Walking a nanobody across a helical patch of the DUF6993 domain-containing protein

The target is a DUF6993 domain-containing protein, and the binder is a nanobody, a single antibody domain of 112 residues. Everything here is computed, not measured: a structure prediction model proposed each complex, and each effect comes from comparing its interface scores. Residues are numbered sequentially along each chain, not by an antibody scheme.

Target sequence: MKPDGDAEDNLPLFTAVMRAVWKTDDKVKGRAYIDALAEAGFDVQTMQVTRDETSVGNPADSIQFSVLWKDECLVGQVGPSTKKPTAVVLPALPDERCLVGETREIDWTPGG
Starting binder sequence: EVQLVESGGGLVQAGGSLRLSCVASGIILSKSLMAWYRQPPGNERDWVATIRRGKPSYADSVKGRFTVSRDNAKNTLYLQMNSLEPEDTATYYCWDVFRDIWGQGTLVTVSS

The predicted pose of the binder on its target:
Amino acid sequence: MKPDGDAEDNLPLFTAVMRAVWKTDDKVKGRAYIDALAEAGFDVQTMQVTRDETSVGNPADSIQFSVLWKDECLVGQVGPSTKKPTAVVLPALPDERCLVGETREIDWTPGG
Amino acid sequence: EVQLVESGGGLVQAGGSLRLSCVASGIILSKSLMAWYRQPPGNERDWVATIRRGKPSYADSVKGRFTVSRDNAKNTLYLQMNSLEPEDTATYYCWDVFRDIWGQGTLVTVSS
């Protein structure tokens, strides 16, 4: 993680972490991406993640997670049907948000 | 400085076995997300295996034949390769995902 860089400078590490988690049994668990990004040095207080399941309990078609980086966002997307996870840098939304969908609380405990 | 050094490659006949080593310095290997990749001659790097928090995952092409293990006291990651086939011929790399550090690779040649 490059704390003095911009979002684009940190996109390679963000992407590498996302792709490595995608190669595990937890690949459709949004929390696994949050935990791995925190372990790689990203600040969990700046993260958002969507739910793993729909409101009726079915697996979500897509799971998004993000890191706010100044006025930009590192945004990743995975899902049960996804062949290739994607990560991009986008401008932050109003109110320092990165994701437009419904997000869930991240109750992160250090050491996990 | 973080370094990863692979070794154990060589020439082996089909059906044979090799054990690759990846010695890490400058990190605690067991606290990282580690992976094995391979690059067949003239091709791109292909994922082989990932290990995180002691739990390995494998590409379908190597399941049942390859095993990842580690020795925390020696800070060393291993790839035991059994029932080798000519298609396993490649340069094998270990990768520290959280630090985005690769080793220099070790060549495995499987003759028919």

The starting design sits on a helical patch of the target that is rich in small alanines, with acidic Glu39 at one side and basic Lys23 at another. From the binder's first loop (CDR1), Leu33 packs against target Ala20. From its second (CDR2), Arg52 lies on target Ala36 and forms a salt bridge with target Glu39, which Arg53 also pairs with. From its third (CDR3), Trp95 covers target Ala16, Val97 nestles among Ala16, Val17 and Ala20, and Phe98 spans Val17, Ala36, Glu39 and Ala40. Framework Trp47 rests on Lys23. This design is the first incumbent, the design each new variant must beat.

The first variant carries two CDR2 substitutions, Arg52 to Pro and Ser57 to Tyr. Arg52 holds the contacts just described, while Ser57 only grazes target Lys23, Thr24 and Asp25. My guess is that the pair weakens predicted binding, so the incumbent stays. The model gives no trustworthy placement for either new side chain. Proline cannot carry arginine's charge, which may matter beside Glu39, but the two effects cannot be separated.

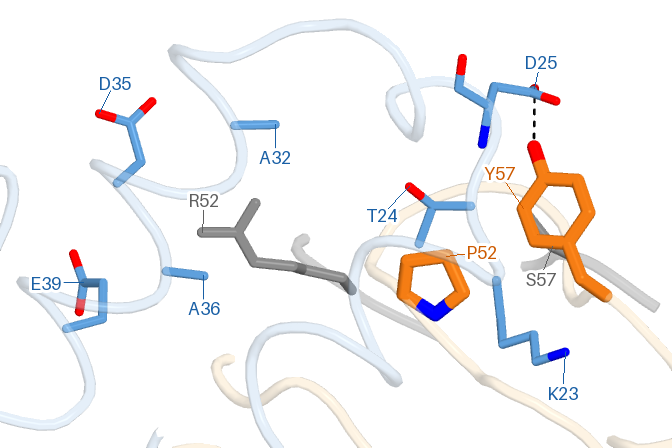
Close-up of Arg52 to Pro and Ser57 to Tyr, with the old side chains in gray, the new ones in orange, and target residues including Lys23, Asp25, Ala36 and Glu39 in blue. Throughout, dashed lines are the polar contacts of just the one model drawn; the text goes by what most predictions agree on, which may be fewer bonds.

The second variant combines Leu33 to Phe in CDR1 with Arg52 to His in CDR2. Leu33 packs on target Ala20; Arg52 touches Ala36 and pairs with Glu39. The variant's predicted grip on the target tightens greatly, and it becomes the incumbent with both substitutions. Phe33 now reaches Val21 as well as Ala20, His52 packs on Glu39 and hydrogen-bonds to it, and binder Lys55 gains a salt bridge with target Asp26. A broader apolar ring at 33 plausibly helps, though neither substitution was tested alone.

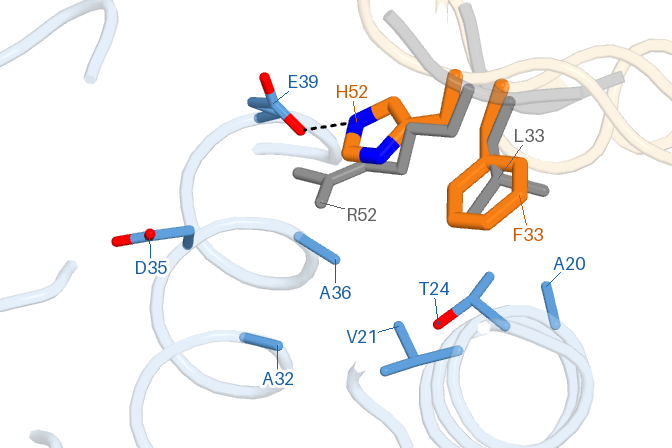
Close-up of Leu33 to Phe and Arg52 to His, with target residues including Ala20, Val21, Ala36 and Glu39.

Next comes Lys55 to Arg in CDR2, at the residue that pairs with target Asp26. The substitution is worth a look, because it doesn't noticeably move predicted binding to the target; the incumbent keeps its lysine. Arg55 makes the same salt bridge, as one might expect when one positive charge replaces another.

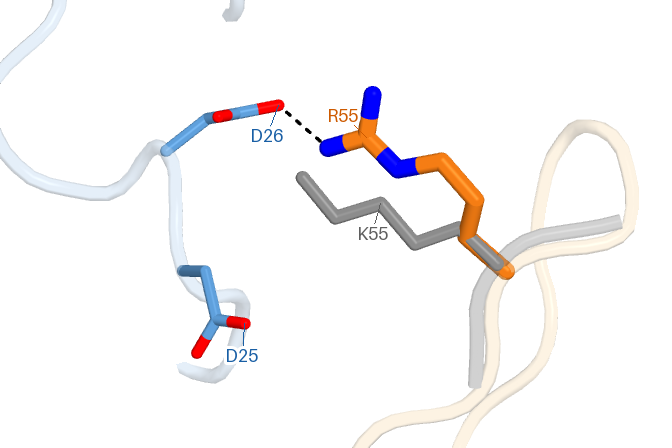
Close-up of Lys55 to Arg, with target residues Asp25 and Asp26.

The fourth variant pairs Ser57 to Arg with Phe98 to Leu. Ser57 still only brushes Lys23, Thr24 and Asp25, while Phe98 packs on target Val17, Glu39 and Ala40. Scored the double variant; verdict: strongly detrimental to predicted binding, and it is set aside. Neither new side chain is placed reliably. Leucine lacks phenylalanine's flat ring and may cover the patch less well, but arginine could equally be to blame.

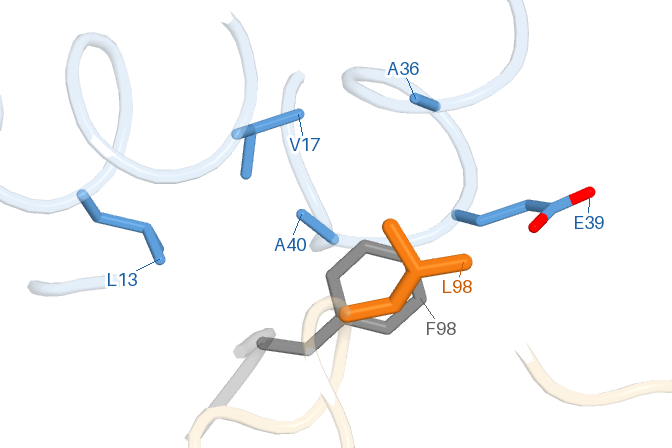
Close-up of Phe98 to Leu, with target residues including Val17, Glu39 and Ala40.

Ser57 to Glu is then tried alone, at the same lightly touching position. For this variant, we'd expect binding to be much weaker than the incumbent's, which therefore remains. Glu57 packs on target Thr24 but brings a negative charge close to Asp25, a likely source of repulsion. Around it, Lys55 switches its salt bridge from Asp26 to Asp25, Arg53 loses one with Asp35, and Phe98 comes away from Val17.

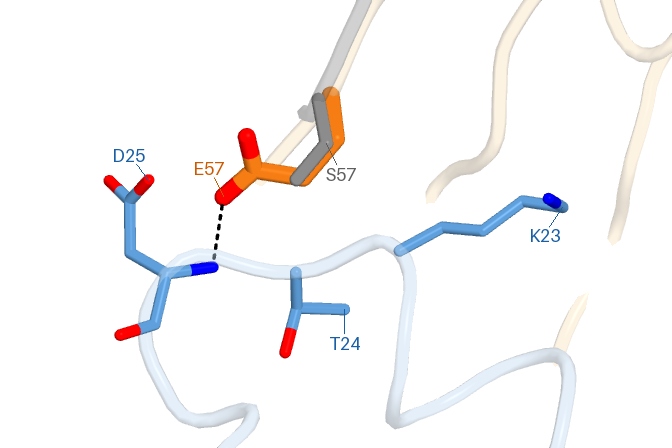
Close-up of Ser57 to Glu, with target residues Lys23, Thr24 and Asp25.

The sixth variant joins Ser57 to Lys with Val97 to Leu in CDR3. Val97 sits against target Ala16, Val17 and Ala20; Ser57 has its usual slight contacts. Predicted binding of the target by this binder deteriorates sharply after the two changes, and neither is kept. With no dependable pose, the contacts cannot say why. Leucine's extra bulk may fit poorly at 97, but the lysine is an equal suspect.

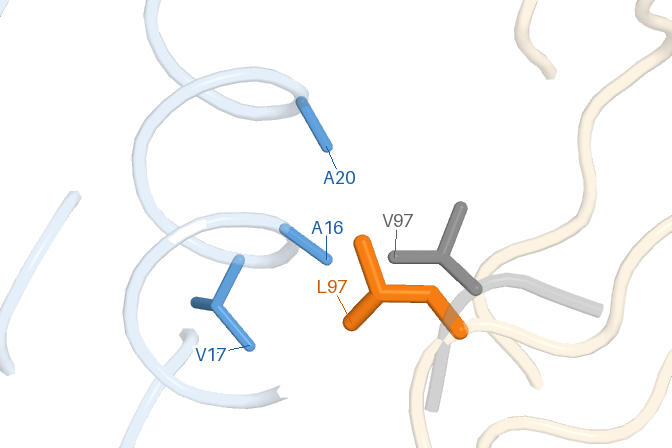
Close-up of Val97 to Leu, with target residues Ala16, Val17 and Ala20.

Now Phe33 to Trp, where the phenylalanine packs on target Ala20 and Val21. My guess is that this substitution greatly weakens predicted binding, so Phe33 stays. Trp33 keeps both contacts and adds Ala36, yet the salt bridges from Arg53 to Asp35 and from Lys55 to Asp26 disappear. The larger ring may gain surface at its neighbors' expense.

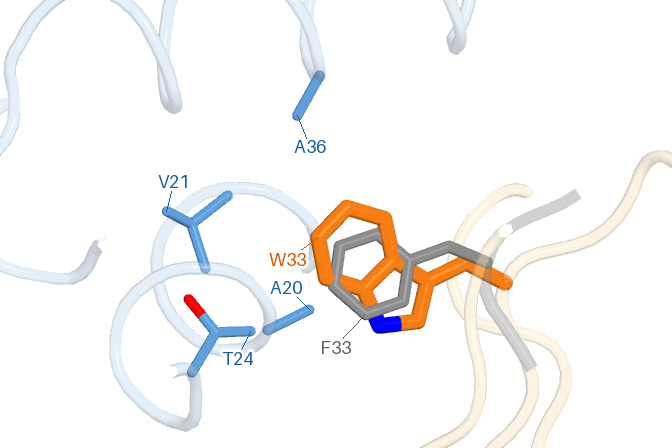
Close-up of Phe33 to Trp, with target residues Ala20, Val21, Thr24 and Ala36.

The eighth variant changes Ser32 to Pro in CDR1, beside Phe33. Ser32 has no steady contact with the target. The variant's predicted grip tightens, and Pro32 is carried forward. Proline makes no steady contact either, so any benefit must be indirect. Phe33 gains Thr24, Trp95 gains Ala20, and Thr50 hydrogen-bonds to the backbone of Lys23, while Arg53 loses its salt bridge with Asp35 and Val97 its contact with Ala16. Proline's restricted backbone may steady the loop, but the contacts don't prove it.

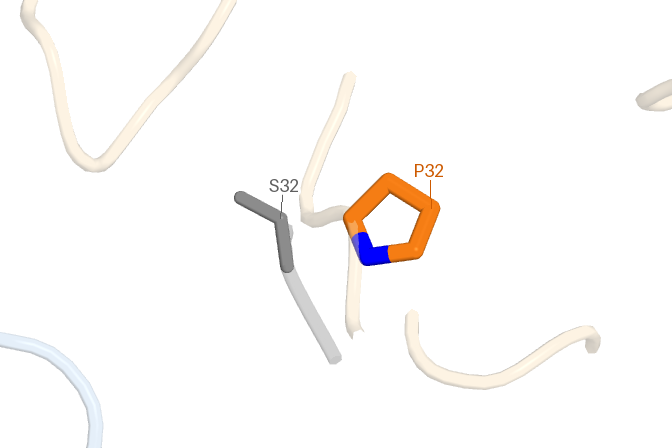
Close-up of Ser32 to Pro, with no target residue near enough to be drawn.

Phe98 is revisited with a substitution to Ile. The phenylalanine packs on target Val17, Glu39 and Ala40. The change is worth a look, because it impairs predicted binding to the target, and Phe98 is retained. Ile98 still touches Glu39 and Ala40 but not Val17; elsewhere His52 packs on Glu39 and Phe33 leaves Thr24. Losing the broad aromatic face is a plausible reason.

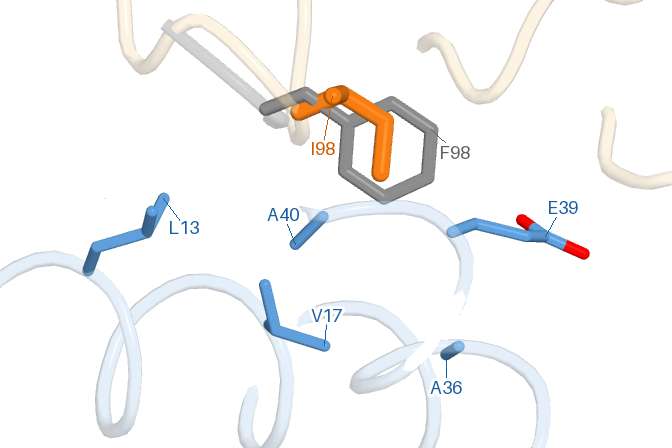
Close-up of Phe98 to Ile, with target residues including Val17, Ala36, Glu39 and Ala40.

In the tenth variant His52 becomes Trp. His52 hydrogen-bonds to target Glu39. Scored the His52 to Trp variant; verdict: beneficial to predicted binding, making it the new incumbent. Trp52 retains a hydrogen bond to Glu39 and spreads over Val21, Ala32, Asp35, Ala36 and Glu39. Arg53 regains its salt bridge with Asp35, and Lys55 packs on Asp25. The large aromatic surface probably suits this shallow, alanine-lined stretch.

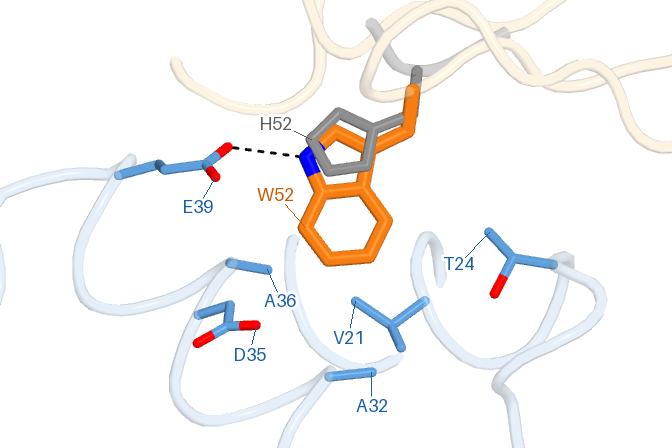
Close-up of His52 to Trp, with target residues including Val21, Ala32, Ala36 and Glu39.

The eleventh variant takes Phe33 to Arg and Lys55 to Leu. Phe33 packs on target Ala20, Val21 and Thr24, and Lys55 on Asp25. For this variant, we'd expect binding to be much weaker than the incumbent's, so both old residues stay. The new side chains cannot be placed with confidence. Arginine puts charge among apolar neighbors while leucine removes charge near acidic ones; either could hurt.

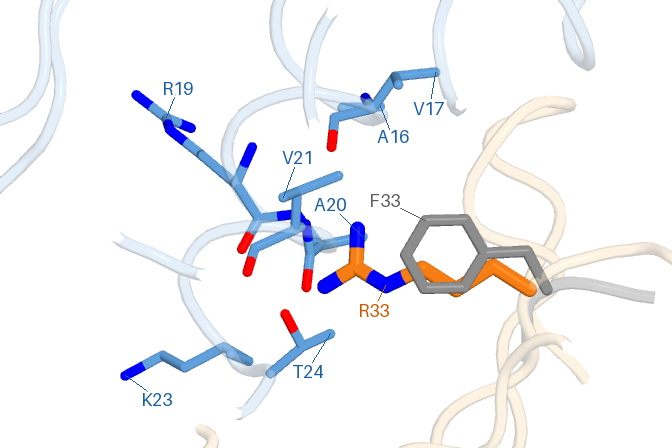
Close-up of Phe33 to Arg, the variant laid onto the earlier design's pose, with target residues including Ala20, Val21 and Thr24.

Two CDR3 substitutions follow, Phe98 to Tyr and Asp100 to Leu. Phe98 packs on target Glu39 and Ala40, and Asp100 on Ala16. Predicted binding of the target by this binder improves after the pair, and both are carried forward. Tyr98 touches Val17, Ala36, Glu39 and Ala40 and hydrogen-bonds to Glu39 and to the backbone of Ala36; Leu100 packs on Pro12 and Leu13. Thr50 and Ser57 lose hydrogen bonds to the backbones of Lys23 and Asp25, and Trp95 leaves Ala16. The gains look like a polar hydroxyl meeting polar partners and an apolar chain meeting apolar ones, though their shares are unknown.

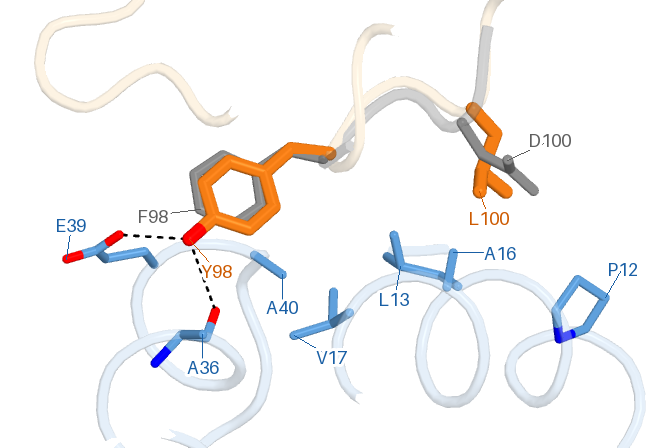
Close-up of Phe98 to Tyr and Asp100 to Leu, with target residues including Pro12, Leu13, Ala36 and Glu39.

The thirteenth variant sets Trp52 and Tyr98 both to Phe. Trp52 packs on target Val21, Ala32 and Ala36 and hydrogen-bonds to Glu39; Tyr98 has the contacts just listed. My guess is that this double substitution weakens predicted binding, and the incumbent holds. Phe52 reaches only Ala36 and Glu39, and Phe98 keeps Val17, Glu39 and Ala40 but no hydrogen bonds. Ser57 gains contacts with Thr24 and Asp25, while Phe33 leaves Thr24. Lost polar contacts and a smaller ring at 52 may both contribute.

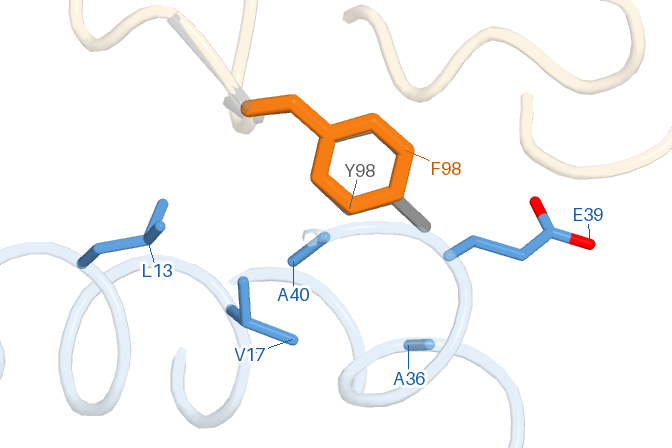
Close-up of Tyr98 to Phe, with target residues including Val17, Ala36, Glu39 and Ala40.

Thr50 to Glu is next, in CDR2, where the threonine skims target Ala20, Lys23 and Thr24. The variant's predicted grip neither tightens nor loosens appreciably, so the incumbent is unchanged. Glu50 forms a salt bridge with Lys23, as opposite charges can, but the whole pose shifts. Phe33 trades Val21 and Thr24 for Ala16 and Val17, Trp52 gains Ala20, and Lys31 leaves Glu39. These exchanges may cancel out.

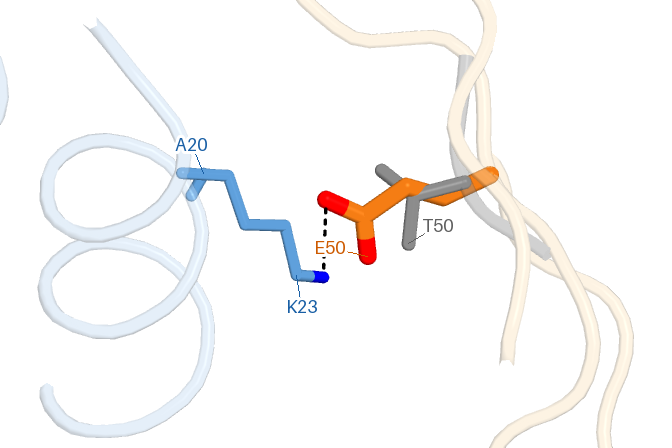
Close-up of Thr50 to Glu, the old binder laid onto the new pose, with target residues Ala20 and Lys23.

The fifteenth variant puts Trp in place of Ser57, still a light neighbor of Lys23, Thr24 and Asp25. It is worth a look, because it impairs predicted binding to the target, leaving serine in place. Trp57 packs on Thr24 and Asp25 and even hydrogen-bonds to Asp25, but Phe33 loses Thr24 and Tyr98 its hydrogen bond to the backbone of Ala36. Its bulk may disturb better contacts nearby.

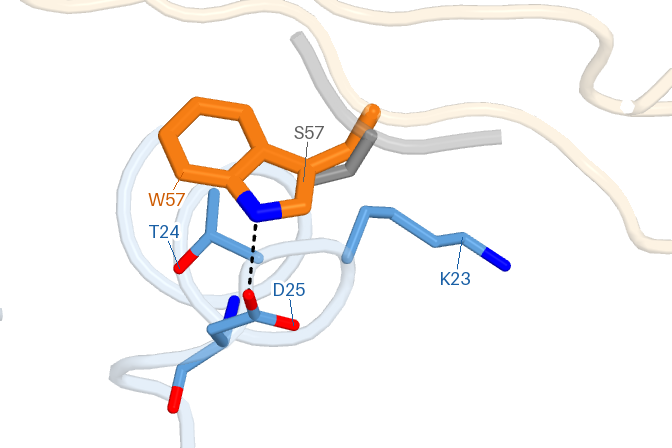
Close-up of Ser57 to Trp, with target residues Lys23, Thr24 and Asp25.

The sixteenth variant changes Tyr98 to Glu, replacing the ring and its hydrogen bonds to target Glu39 and the Ala36 backbone. Scored the Tyr98 to Glu variant; verdict: detrimental to predicted binding, so Tyr98 remains. Glu98 packs only on Ala40 and sits near Glu39, where like charges should repel. Lys31 also leaves Glu39, and Phe33 leaves Thr24.

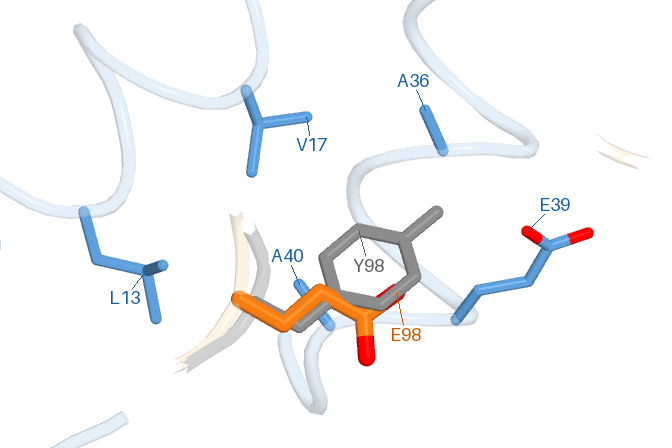
Close-up of Tyr98 to Glu, with target residues including Val17, Ala36, Glu39 and Ala40.

The last incumbent is therefore the twelfth variant, predicted to bind far better than the starting design. It carries Ser32 to Pro, Leu33 to Phe, Arg52 to Trp (by way of His), Phe98 to Tyr and Asp100 to Leu.

Final binder sequence: EVQLVESGGGLVQAGGSLRLSCVASGIILSKPFMAWYRQPPGNERDWVATIWRGKPSYADSVKGRFTVSRDNAKNTLYLQMNSLEPEDTATYYCWDVYRLIWGQGTLVTVSS

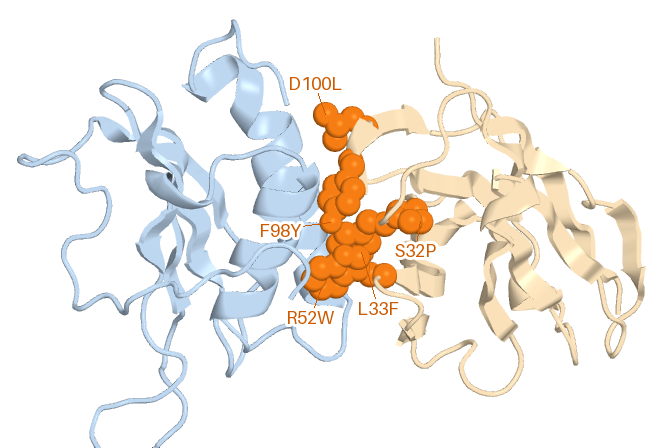
The whole final complex, with the target in pale blue, the binder in pale orange, and the side chains that differ from the start as orange spheres.

What does this target want from a binder? The predictions favor aromatic side chains over its small, apolar helical surface, each sized to its place. At binder position 33 that means phenylalanine, since tryptophan alone fares far worse. At 52, tryptophan outdoes histidine, covering the stretch from Val21 to Ala36 while reaching Glu39. At 98 an aromatic ring is favored over isoleucine, and tyrosine looks best because it can also hydrogen-bond, though it arrived together with Leu100. That leucine suits Pro12 and Leu13, with the same doubt about credit.

Around this core, positive charge suits the acidic rim: Arg53 pairs with Asp35 and Glu39, and lysine and arginine serve equally well at 55. Position 57 is best left as a small serine; glutamate and tryptophan each hurt alone, and every paired variant that changed it also fell behind. Proline at 32 helps without touching the target. Above all, the predictions advise against negative charge near Asp25 or Glu39, and against assuming that one added contact makes up for those it displaces.